# Refining a nanobody against a YceI family protein

The starting design is a 124-residue nanobody (VHH), and modelling finds no settled way for it to sit on its target, a YceI family protein from Phaeodactylibacter sp. All structures and outcomes here come from computation, and none from experiment.

Target sequence: MNTKNLFLATICILLTNLSAISQEGFTVKDFKMTVSGTSTLHDWESEATEVVATGNLELAGVQLTGIDKLKVTVPAKRIVSSKGRIMDNKTYDALKADKYPNITFVLNKASVKESKVQATGQLTIAGKSQTVSLSATSKVNSAGNITFSGSKAIKMTDYGMEPPTALMGTIKTGDDVTIKYELTLKPNGNISGTH

Starting nanobody: QVQLVESGGGLVQAGGSLRLSCAASGRTGIIIISGWFRQAPGKEREFVAAIIWIDGSKYYADSVKGRFTISRDNAKNTVYLQMNSLKPEDTAVYYCAAESISEDTPHNKPKNYWGQGTQVTVSS

Predicted complex (target, then binder):
Amino acid sequence: MNTKNLFLATICILLTNLSAISQEGFTVKDFKMTVSGTSTLHDWESEATEVVATGNLELAGVQLTGIDKLKVTVPAKRIVSSKGRIMDNKTYDALKADKYPNITFVLNKASVKESKVQATGQLTIAGKSQTVSLSATSKVNSAGNITFSGSKAIKMTDYGMEPPTALMGTIKTGDDVTIKYELTLKPNGNISGTH
Amino acid sequence: QVQLVESGGGLVQAGGSLRLSCAASGRTGIIIISGWFRQAPGKEREFVAAIIWIDGSKYYADSVKGRFTISRDNAKNTVYLQMNSLKPEDTAVYYCAAESISEDTPHNKPKNYWGQGTQVTVSS
Repeated sequence: MNTKNLFLATICILLTNLSAISQEGFTVKDFKMTVSGTSTLHDWESEATEVVATGNLELAGVQLTGIDKLKVTVPAKRIVSSKGRIMDNKTYDALKADKYPNITFVLNKASVKESKVQATGQLTIAGKSQTVSLSATSKVNSAGNITFSGSKAIKMTDYGMEPPTALMGTIKTGDDVTIKYELTLKPNGNISGTH
Repeated sequence: QVQLVESGGGLVQAGGSLRLSCAASGRTGIIIISGWFRQAPGKEREFVAAIIWIDGSKYYADSVKGRFTISRDNAKNTVYLQMNSLKPEDTAVYYCAAESISEDTPHNKPKNYWGQGTQVTVSS
């Protein structure tokens, strides 16, 4: 056993004995993620029907104190518009979904103060990555599940996307897009939820 | 290839009505959006109305709202423009446009098509 493995094991034992601080994996209990914007004809909205997330939650008892190694993945073709399949095809073309099937956020750093989470990380859309800052509110429920809520405005052109157009460019989509998200995570080590 | 053919234009007195038709033929594929545009002499082509085929949503230029109605017949691949309460300023060549996906477009990329135009003349 190398020194790094022994050192990590020792730290975990000390933390559980003294302060109940732990790093725990999680499962995604629930999610809602919408993408909205404007166009010449009307405002539009699409919804992600699949969100995959992995990483570690740092907990002191039931209180969230940190987030580490977070990666959120949204399959591009799981973003579905209210206008059905035809609007979905325009979305998938703009996202270059055939070549880049996944939209990802990879956490660089998070800080947690009470119910507020400030995070930075790499957001990759249509094969182009941007460093973004996210602000979210966290809420811990009585079962120990943690819900993160927030929104982020982006520009399609910052990710090398062309806003969709129709009818020879006379119908145009606005460049600004708002992503609203709500993600509920169940820590894997939440013993109080088992029976 | 998609071919769009307009019909129903003509001369009408102010206050009258006309119904334009736009028949799509050839390898039409899946029509996404159809629309009507018009161009008066010495002016740029302007948007009149559009219909989204999958849900029937309709959109109109402000200058024609309440007077014009766009509709479609899926079985005939045909789009209509019912023009009521016509005014002399509605005088223009009216063009049908459609956006469709066909089997020969890579990765389902839409292509745009225009008709040849039909003249509408509204006399005072």

Residues are numbered sequentially along each chain, without an antibody numbering scheme. Each mutant is built on and compared with the best design so far, called the incumbent. Mutations are always in the nanobody.

## Mutant 1: three positions in CDR3

In terms of binding the target, Glu99→Leu/His107→Tyr/Tyr113→Arg presumably makes the nanobody inferior to the starting design. The mutations remove an acid, enlarge a ring and add a positive charge. Neither design docks convincingly, so no contacts explain the difference. The start remains the incumbent.

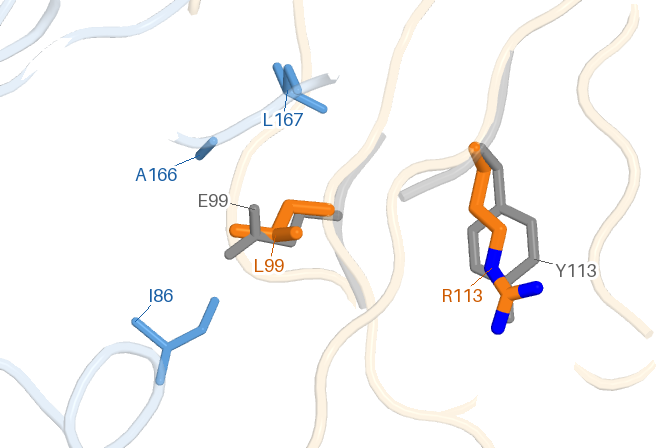
Glu99→Leu and Tyr113→Arg near target Ile86, Ala166 and Leu167, with the old binder laid onto the new pose; old side chains are gray, new ones orange and target residues blue. Dashes in these pictures mark polar contacts in a single prediction; only those that persist from model to model count as bonds in the text.

## Mutant 2: one position in CDR3

The predicted outcome of Asn108→Arg is no real change in binding. The longer, positively charged side chain grazes target Arg85 and Asn89. Such glancing contact apparently adds little, and the mutation is not kept.

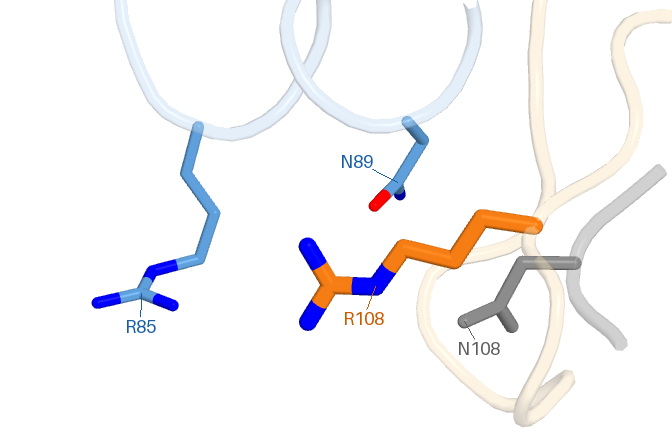
Asn108→Arg with target Arg85 and Asn89.

## Mutant 3: CDR1 and both ends of CDR3

Gly35→Glu/Ala97→Pro/Asn112→Arg behaves in the model as a compromised binder. Two charges arrive, along with a proline that restricts the backbone at the base of CDR3. With no reliable pose before or after, the cause is unclear. The incumbent stands.

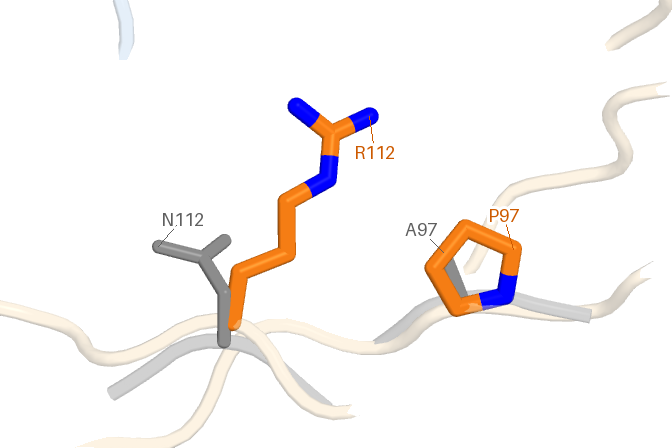
Asn112→Arg and Ala97→Pro, with the old binder laid onto the new pose and no target residue near enough to draw.

## Mutant 4: CDR1 and the middle of CDR3

According to the prediction, Ile32→Phe/Thr105→Pro makes the nanobody better at holding the target. A defined pose emerges, with Phe32 lying against Ile86 and Lys90 in a helical part of the target. An aromatic ring suits both the branched isoleucine and the hydrocarbon stem of a lysine.

Pro105 makes no lasting contact, though it could help by stiffening CDR3. The two contributions cannot be separated, and both mutations pass into the new incumbent.

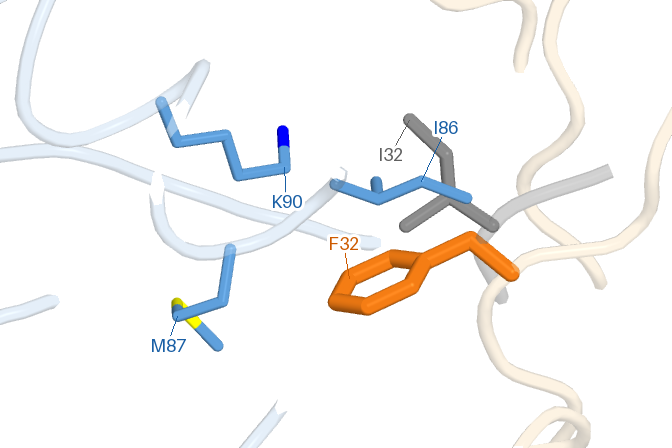
Ile32→Phe with target Ile86, Met87 and Lys90.

## Mutant 5: all three CDRs

With Ile33→Thr/Ile54→Arg/Ala97→Tyr, the modelled complex seems far more loosely bound. In the incumbent, Ile33 rests against target Leu167, Ala97 brushes the same leucine, and Ile54 just reaches target Lys83. The mutant has no dependable pose.

Threonine offers less nonpolar surface, arginine may repel the lysine, and tyrosine may be too large for the alanine's space. Any of these could contribute, and all three are discarded.

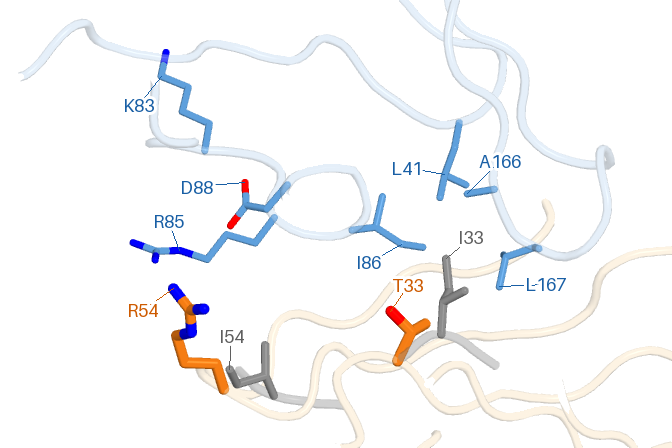
Ile33→Thr and Ile54→Arg with target residues including Leu41, Lys83, Ile86 and Leu167.

## Mutant 6: one position in CDR1

Taken alone, Ile33→Thr presumably makes the nanobody an inferior binder to the incumbent. The contact with target Leu167 again gives way to an uncertain pose. Threonine is branched like isoleucine but smaller and more polar, which suggests that this site needs a well-fitted hydrocarbon side chain.

The drop is smaller than in mutant 5, so the other two mutations there probably added to the damage. Ile33 stays.

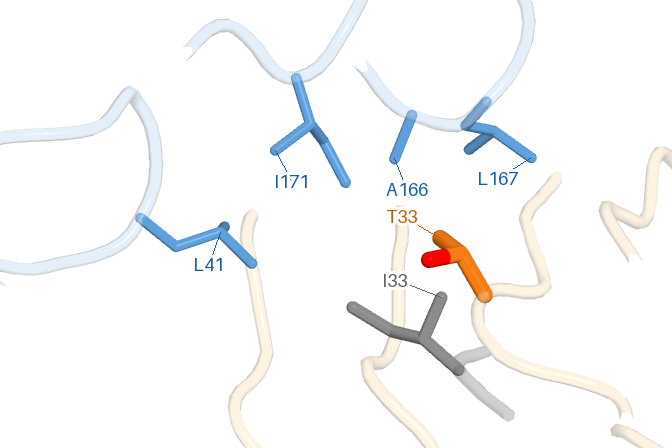
Ile33→Thr with target Leu41, Ala166, Leu167 and Ile171.

## Mutant 7: CDR2 and CDR3

The computed outcome of Tyr59→Phe/Glu99→Thr/Asn112→Ile is a large loss of binding. In the incumbent, Tyr59 leans on target Leu41 and His42, and Asn112 on target Met168. Glu99 forms a salt bridge with target Lys90, touches Ala166 and hydrogen-bonds to the backbone of Leu167.

The mutant no longer docks clearly and is dropped. Threonine has neither the charge nor the reach of glutamate, making position 99 a plausible culprit, although it is not tested alone.

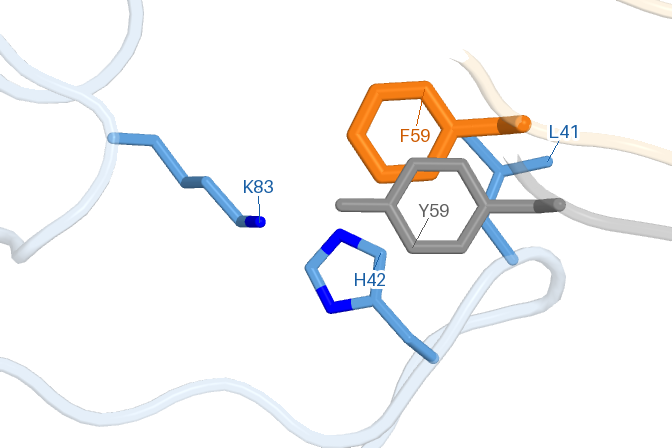
Tyr59→Phe with target Leu41, His42 and Lys83.

## Mutant 8: CDR2 and both ends of CDR3

Tyr59→Glu/Ala98→Met/Tyr113→Ile is predicted to behave as a binder equivalent to the incumbent. Glu59 keeps the tyrosine's contact with target Leu41 but loses His42. Met98 only skims target Leu167, as alanine did, and Ile113 gives up a faint contact with target Met168.

These positions appear tolerant, which makes the milder Tyr59→Phe a less likely cause of the loss in mutant 7. Nothing is carried forward.

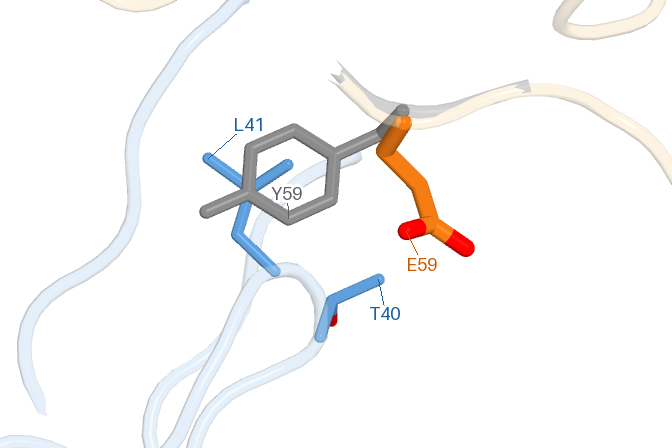
Tyr59→Glu with target Thr40 and Leu41, the old binder laid onto the new pose.

## Mutant 9: CDR1 and early CDR3

According to the prediction, Phe32→Tyr/Glu99→Lys/Ile101→Val makes the nanobody much worse at holding the target. Phe32 and Ile101 both sit against target Ile86 in the incumbent; one now gains a hydroxyl and the other shrinks. Lys99 puts a positive charge where glutamate paired with target Lys90.

The pose becomes unreliable, and the incumbent stays. Charge reversal is an appealing explanation, since every mutant replacing Glu99 fares worse, but each also carries other mutations.

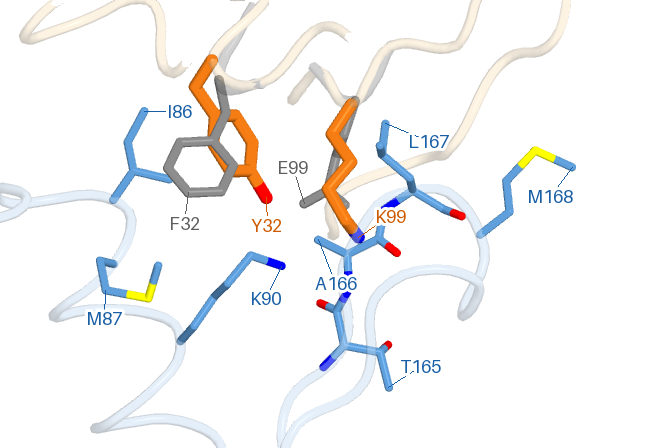
Glu99→Lys and Phe32→Tyr near target Ile86, Met87, Lys90 and Thr165 to Met168, with the mutant laid onto the earlier design's pose.

## Mutant 10: CDR1 and late CDR3

With Ile33→Trp/Asn112→Met, the predicted complex seems more loosely bound. The original residues touch target Leu167 and Met168 respectively, whereas the mutant finds no clear placement and is set aside.

Both replacements are hydrophobic, so nonpolar character alone is evidently not enough. Read alongside Ile33→Thr, this suggests that shape matters at position 33, though Met112 may share the blame.

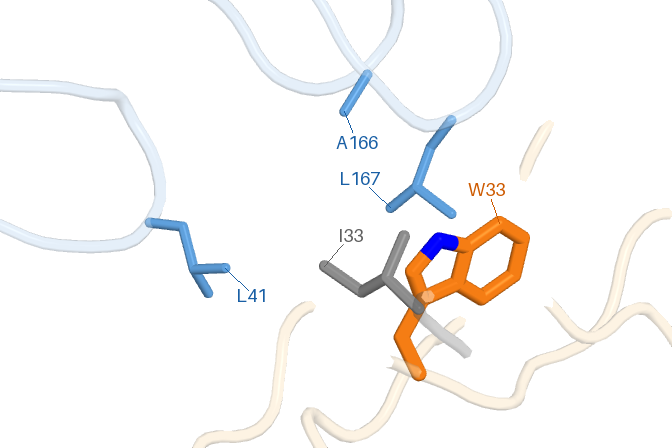
Ile33→Trp with target Leu41, Ala166 and Leu167.

## Mutant 11: one position in CDR3

For binding the target, Ile101→Glu presumably makes the nanobody superior to the incumbent. Isoleucine offered only packing against target Ile86. Glutamate preserves that contact and adds a salt bridge to the neighbouring target Arg85.

The likely reason for the gain is that its methylene groups can cover a nonpolar residue while its carboxylate reaches a positive one. This mutant becomes the incumbent.

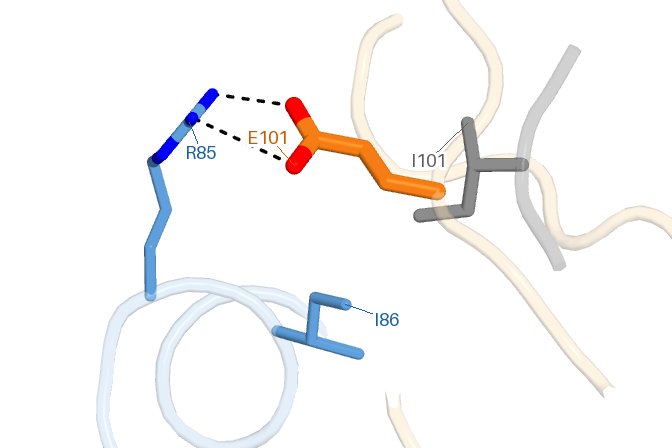
Ile101→Glu with target Arg85 and Ile86.

## Mutant 12: two positions in CDR2

The expected outcome of Ile54→Ser/Lys58→Ala is essentially unchanged binding. Ile54 lies along target Lys83, which the smaller serine scarcely reaches. Position 58 has no persistent contact as either lysine or alanine. Neither long side chain seems essential, and the incumbent is retained.

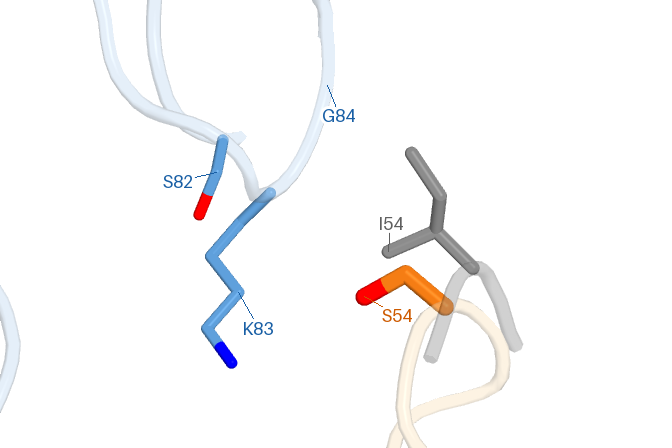
Ile54→Ser with target Ser82, Lys83 and Gly84.

## Mutant 13: CDR2 and the middle of CDR3

Ile52→Asp/Asn108→Arg/Lys109→Glu behaves in the model as an improved binder. Ile52 had no stable partner, whereas Asp52 hydrogen-bonds to target His42. Arg108 trades a light touch on target Asn89 for a position near target Arg85, a potentially repulsive pairing. Position 109 stays clear of the target.

Elsewhere, the nanobody's Ile33 gains contact with target Leu41 and Ile171, and framework Phe47 meets target Thr170. Asp52 may help seat the nanobody against these loops, but its effect is not isolated. All three mutations enter the incumbent.

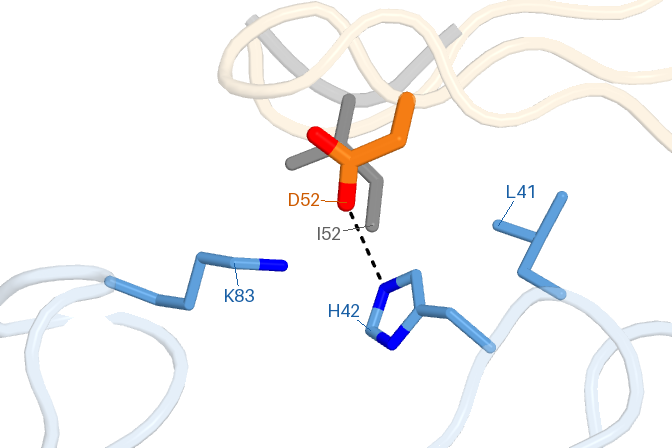
Ile52→Asp with target Leu41, His42 and Lys83.

## Mutant 14: one position late in CDR3

According to the prediction, Asn112→Tyr makes the nanobody worse at holding the target. In this incumbent, Asn112 both touches target Met168 and hydrogen-bonds to its backbone. Tyrosine covers target Leu167 as well as Met168, but forfeits the bond.

Nearby, Arg108 settles against target Asn89 while Pro110 leaves target Ile86. The added packing apparently fails to make up for the lost interactions, so Asn112 stays.

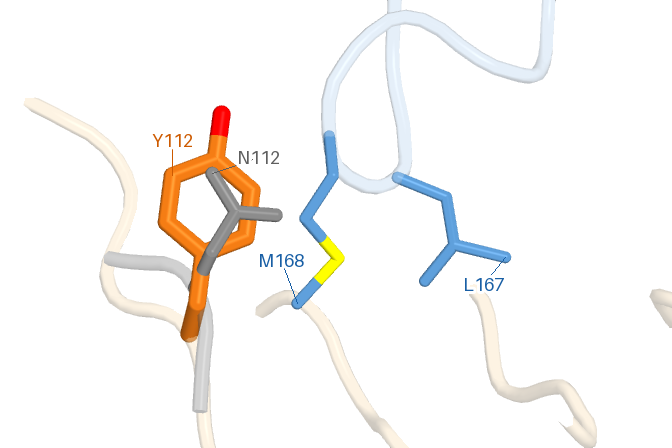
Asn112→Tyr with target Leu167 and Met168.

## Mutant 15: three positions within CDR3

With Ser100→Ala/Pro106→Ser/His107→Val, the modelled complex seems more tightly bound. None of the old residues had a steady contact. Now Ala100 grazes target Ile86, Ser106 remains free, and Val107 makes a backbone hydrogen bond with target Arg85.

The surroundings shift too. Ser102 gains its own backbone bond with target Arg85, while Arg108 escapes that like charge and bonds to the backbone of target Asn89. Phe32 exchanges target Lys90 for Met87, and Asn112 loses its bond to target Met168. The gain probably reflects a reshaped loop, and the trio is adopted together.

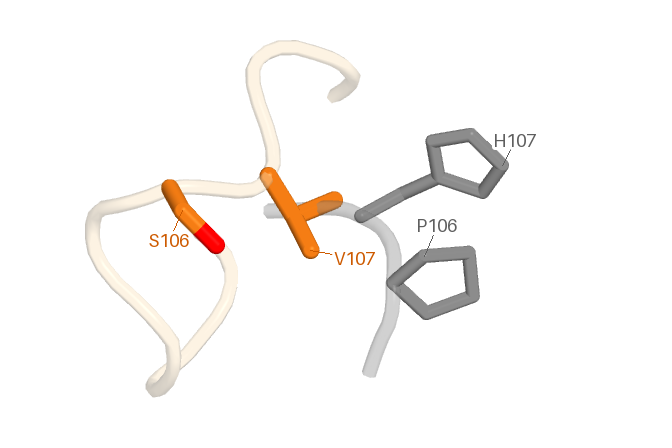
His107→Val and Pro106→Ser, with no target residue near enough to draw.

## Mutant 16: CDR2 and two positions in CDR3

In terms of binding, Lys58→Ala/Ser102→Asp/Asn112→Tyr presumably leaves the nanobody on par with the incumbent. Each position keeps its role: 58 brushes target Leu41, 102 bonds through the backbone with target Arg85, and 112 rests on target Met168. Asp104 gains a backbone bond with target Arg85, while Asp55 and Glu99 lose packing on target Lys83 and Ala166 respectively.

Tyr112 may be tolerated now because this incumbent's asparagine has no hydrogen bond to lose. The mutations are not kept.

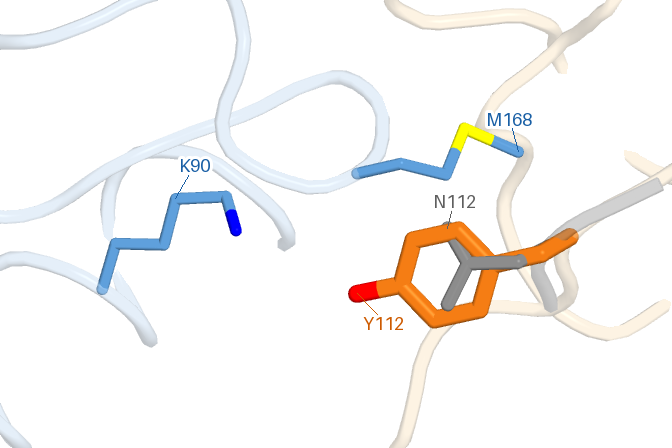
Asn112→Tyr with target Lys90 and Met168.

## Mutant 17: two positions in CDR2 and one in CDR3

The predicted outcome of Ile54→Ser/Lys58→Ala/Asn112→Tyr is no appreciable change in binding. Ser54 replaces packing on target Lys83 with a hydrogen bond to it, while positions 58 and 112 keep their contacts with target Leu41 and Met168. Asp55 and Ser57 lose packing on target Lys83 and Leu41 respectively. These small exchanges seem to cancel, and the incumbent stands.

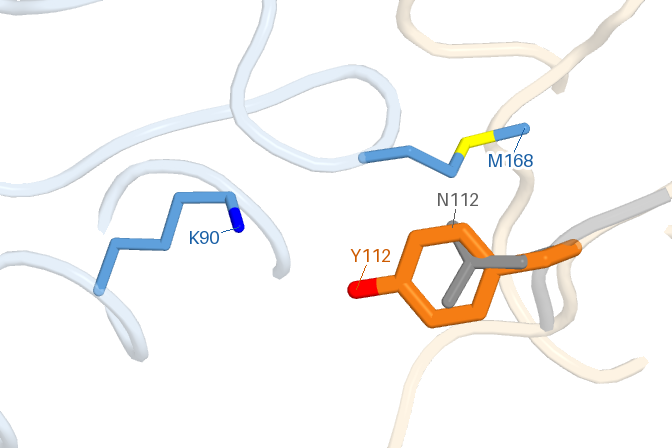
Asn112→Tyr alongside target Lys90 and Met168.

## The resulting design

The best design overall is mutant 15, which has a confidently modelled interface and is predicted to bind far better than the start. It carries Ile32→Phe/Ile52→Asp/Ser100→Ala/Ile101→Glu/Thr105→Pro/Pro106→Ser/His107→Val/Asn108→Arg/Lys109→Glu.

Final nanobody: QVQLVESGGGLVQAGGSLRLSCAASGRTGIIFISGWFRQAPGKEREFVAAIDWIDGSKYYADSVKGRFTISRDNAKNTVYLQMNSLKPEDTAVYYCAAEAESEDPSVREPKNYWGQGTQVTVSS

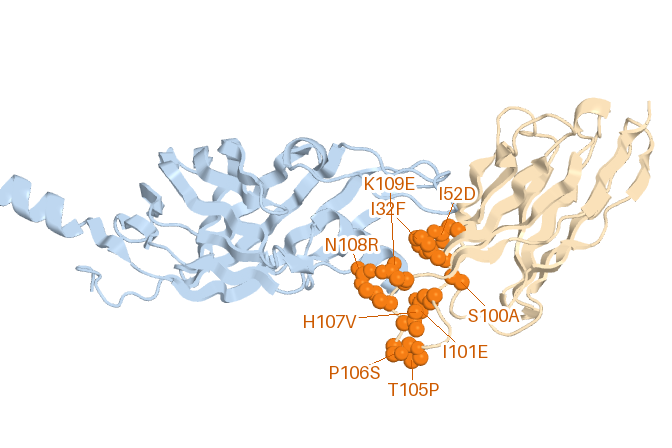
The whole final complex, with the target pale blue, the nanobody pale orange and side chains that differ from the start as orange spheres.

## What this target wants from a binder

The predictions favor well-fitted nonpolar side chains at the heart of the interface. The nanobody's Phe32 covers target Ile86 and Met87, and Ile33 fits against target Leu41, Leu167 and Ile171. Framework Phe37, Phe47 and Trp114 extend this packing across the target loop bearing Leu167, Met168 and Thr170.

Around that core, they favor complementary charges. Glu99 pairs with target Lys90, Glu101 with target Arg85, and Asp52 and Asp55 with target Lys83, while Asp52 also bonds to target His42. Arg108 meets target Asp93, in a CDR3 shaped to make backbone hydrogen bonds with target Arg85. Of the retained mutations, only Ile101→Glu shows a predicted gain on its own.

The models argue against a polar or much bulkier residue at position 33, against removing the acid at 99, and against trading a backbone hydrogen bond for bulk at 112. Positions 54, 58 and 59 look more forgiving, although a positive charge at 54, beside target Lys83, remains suspect.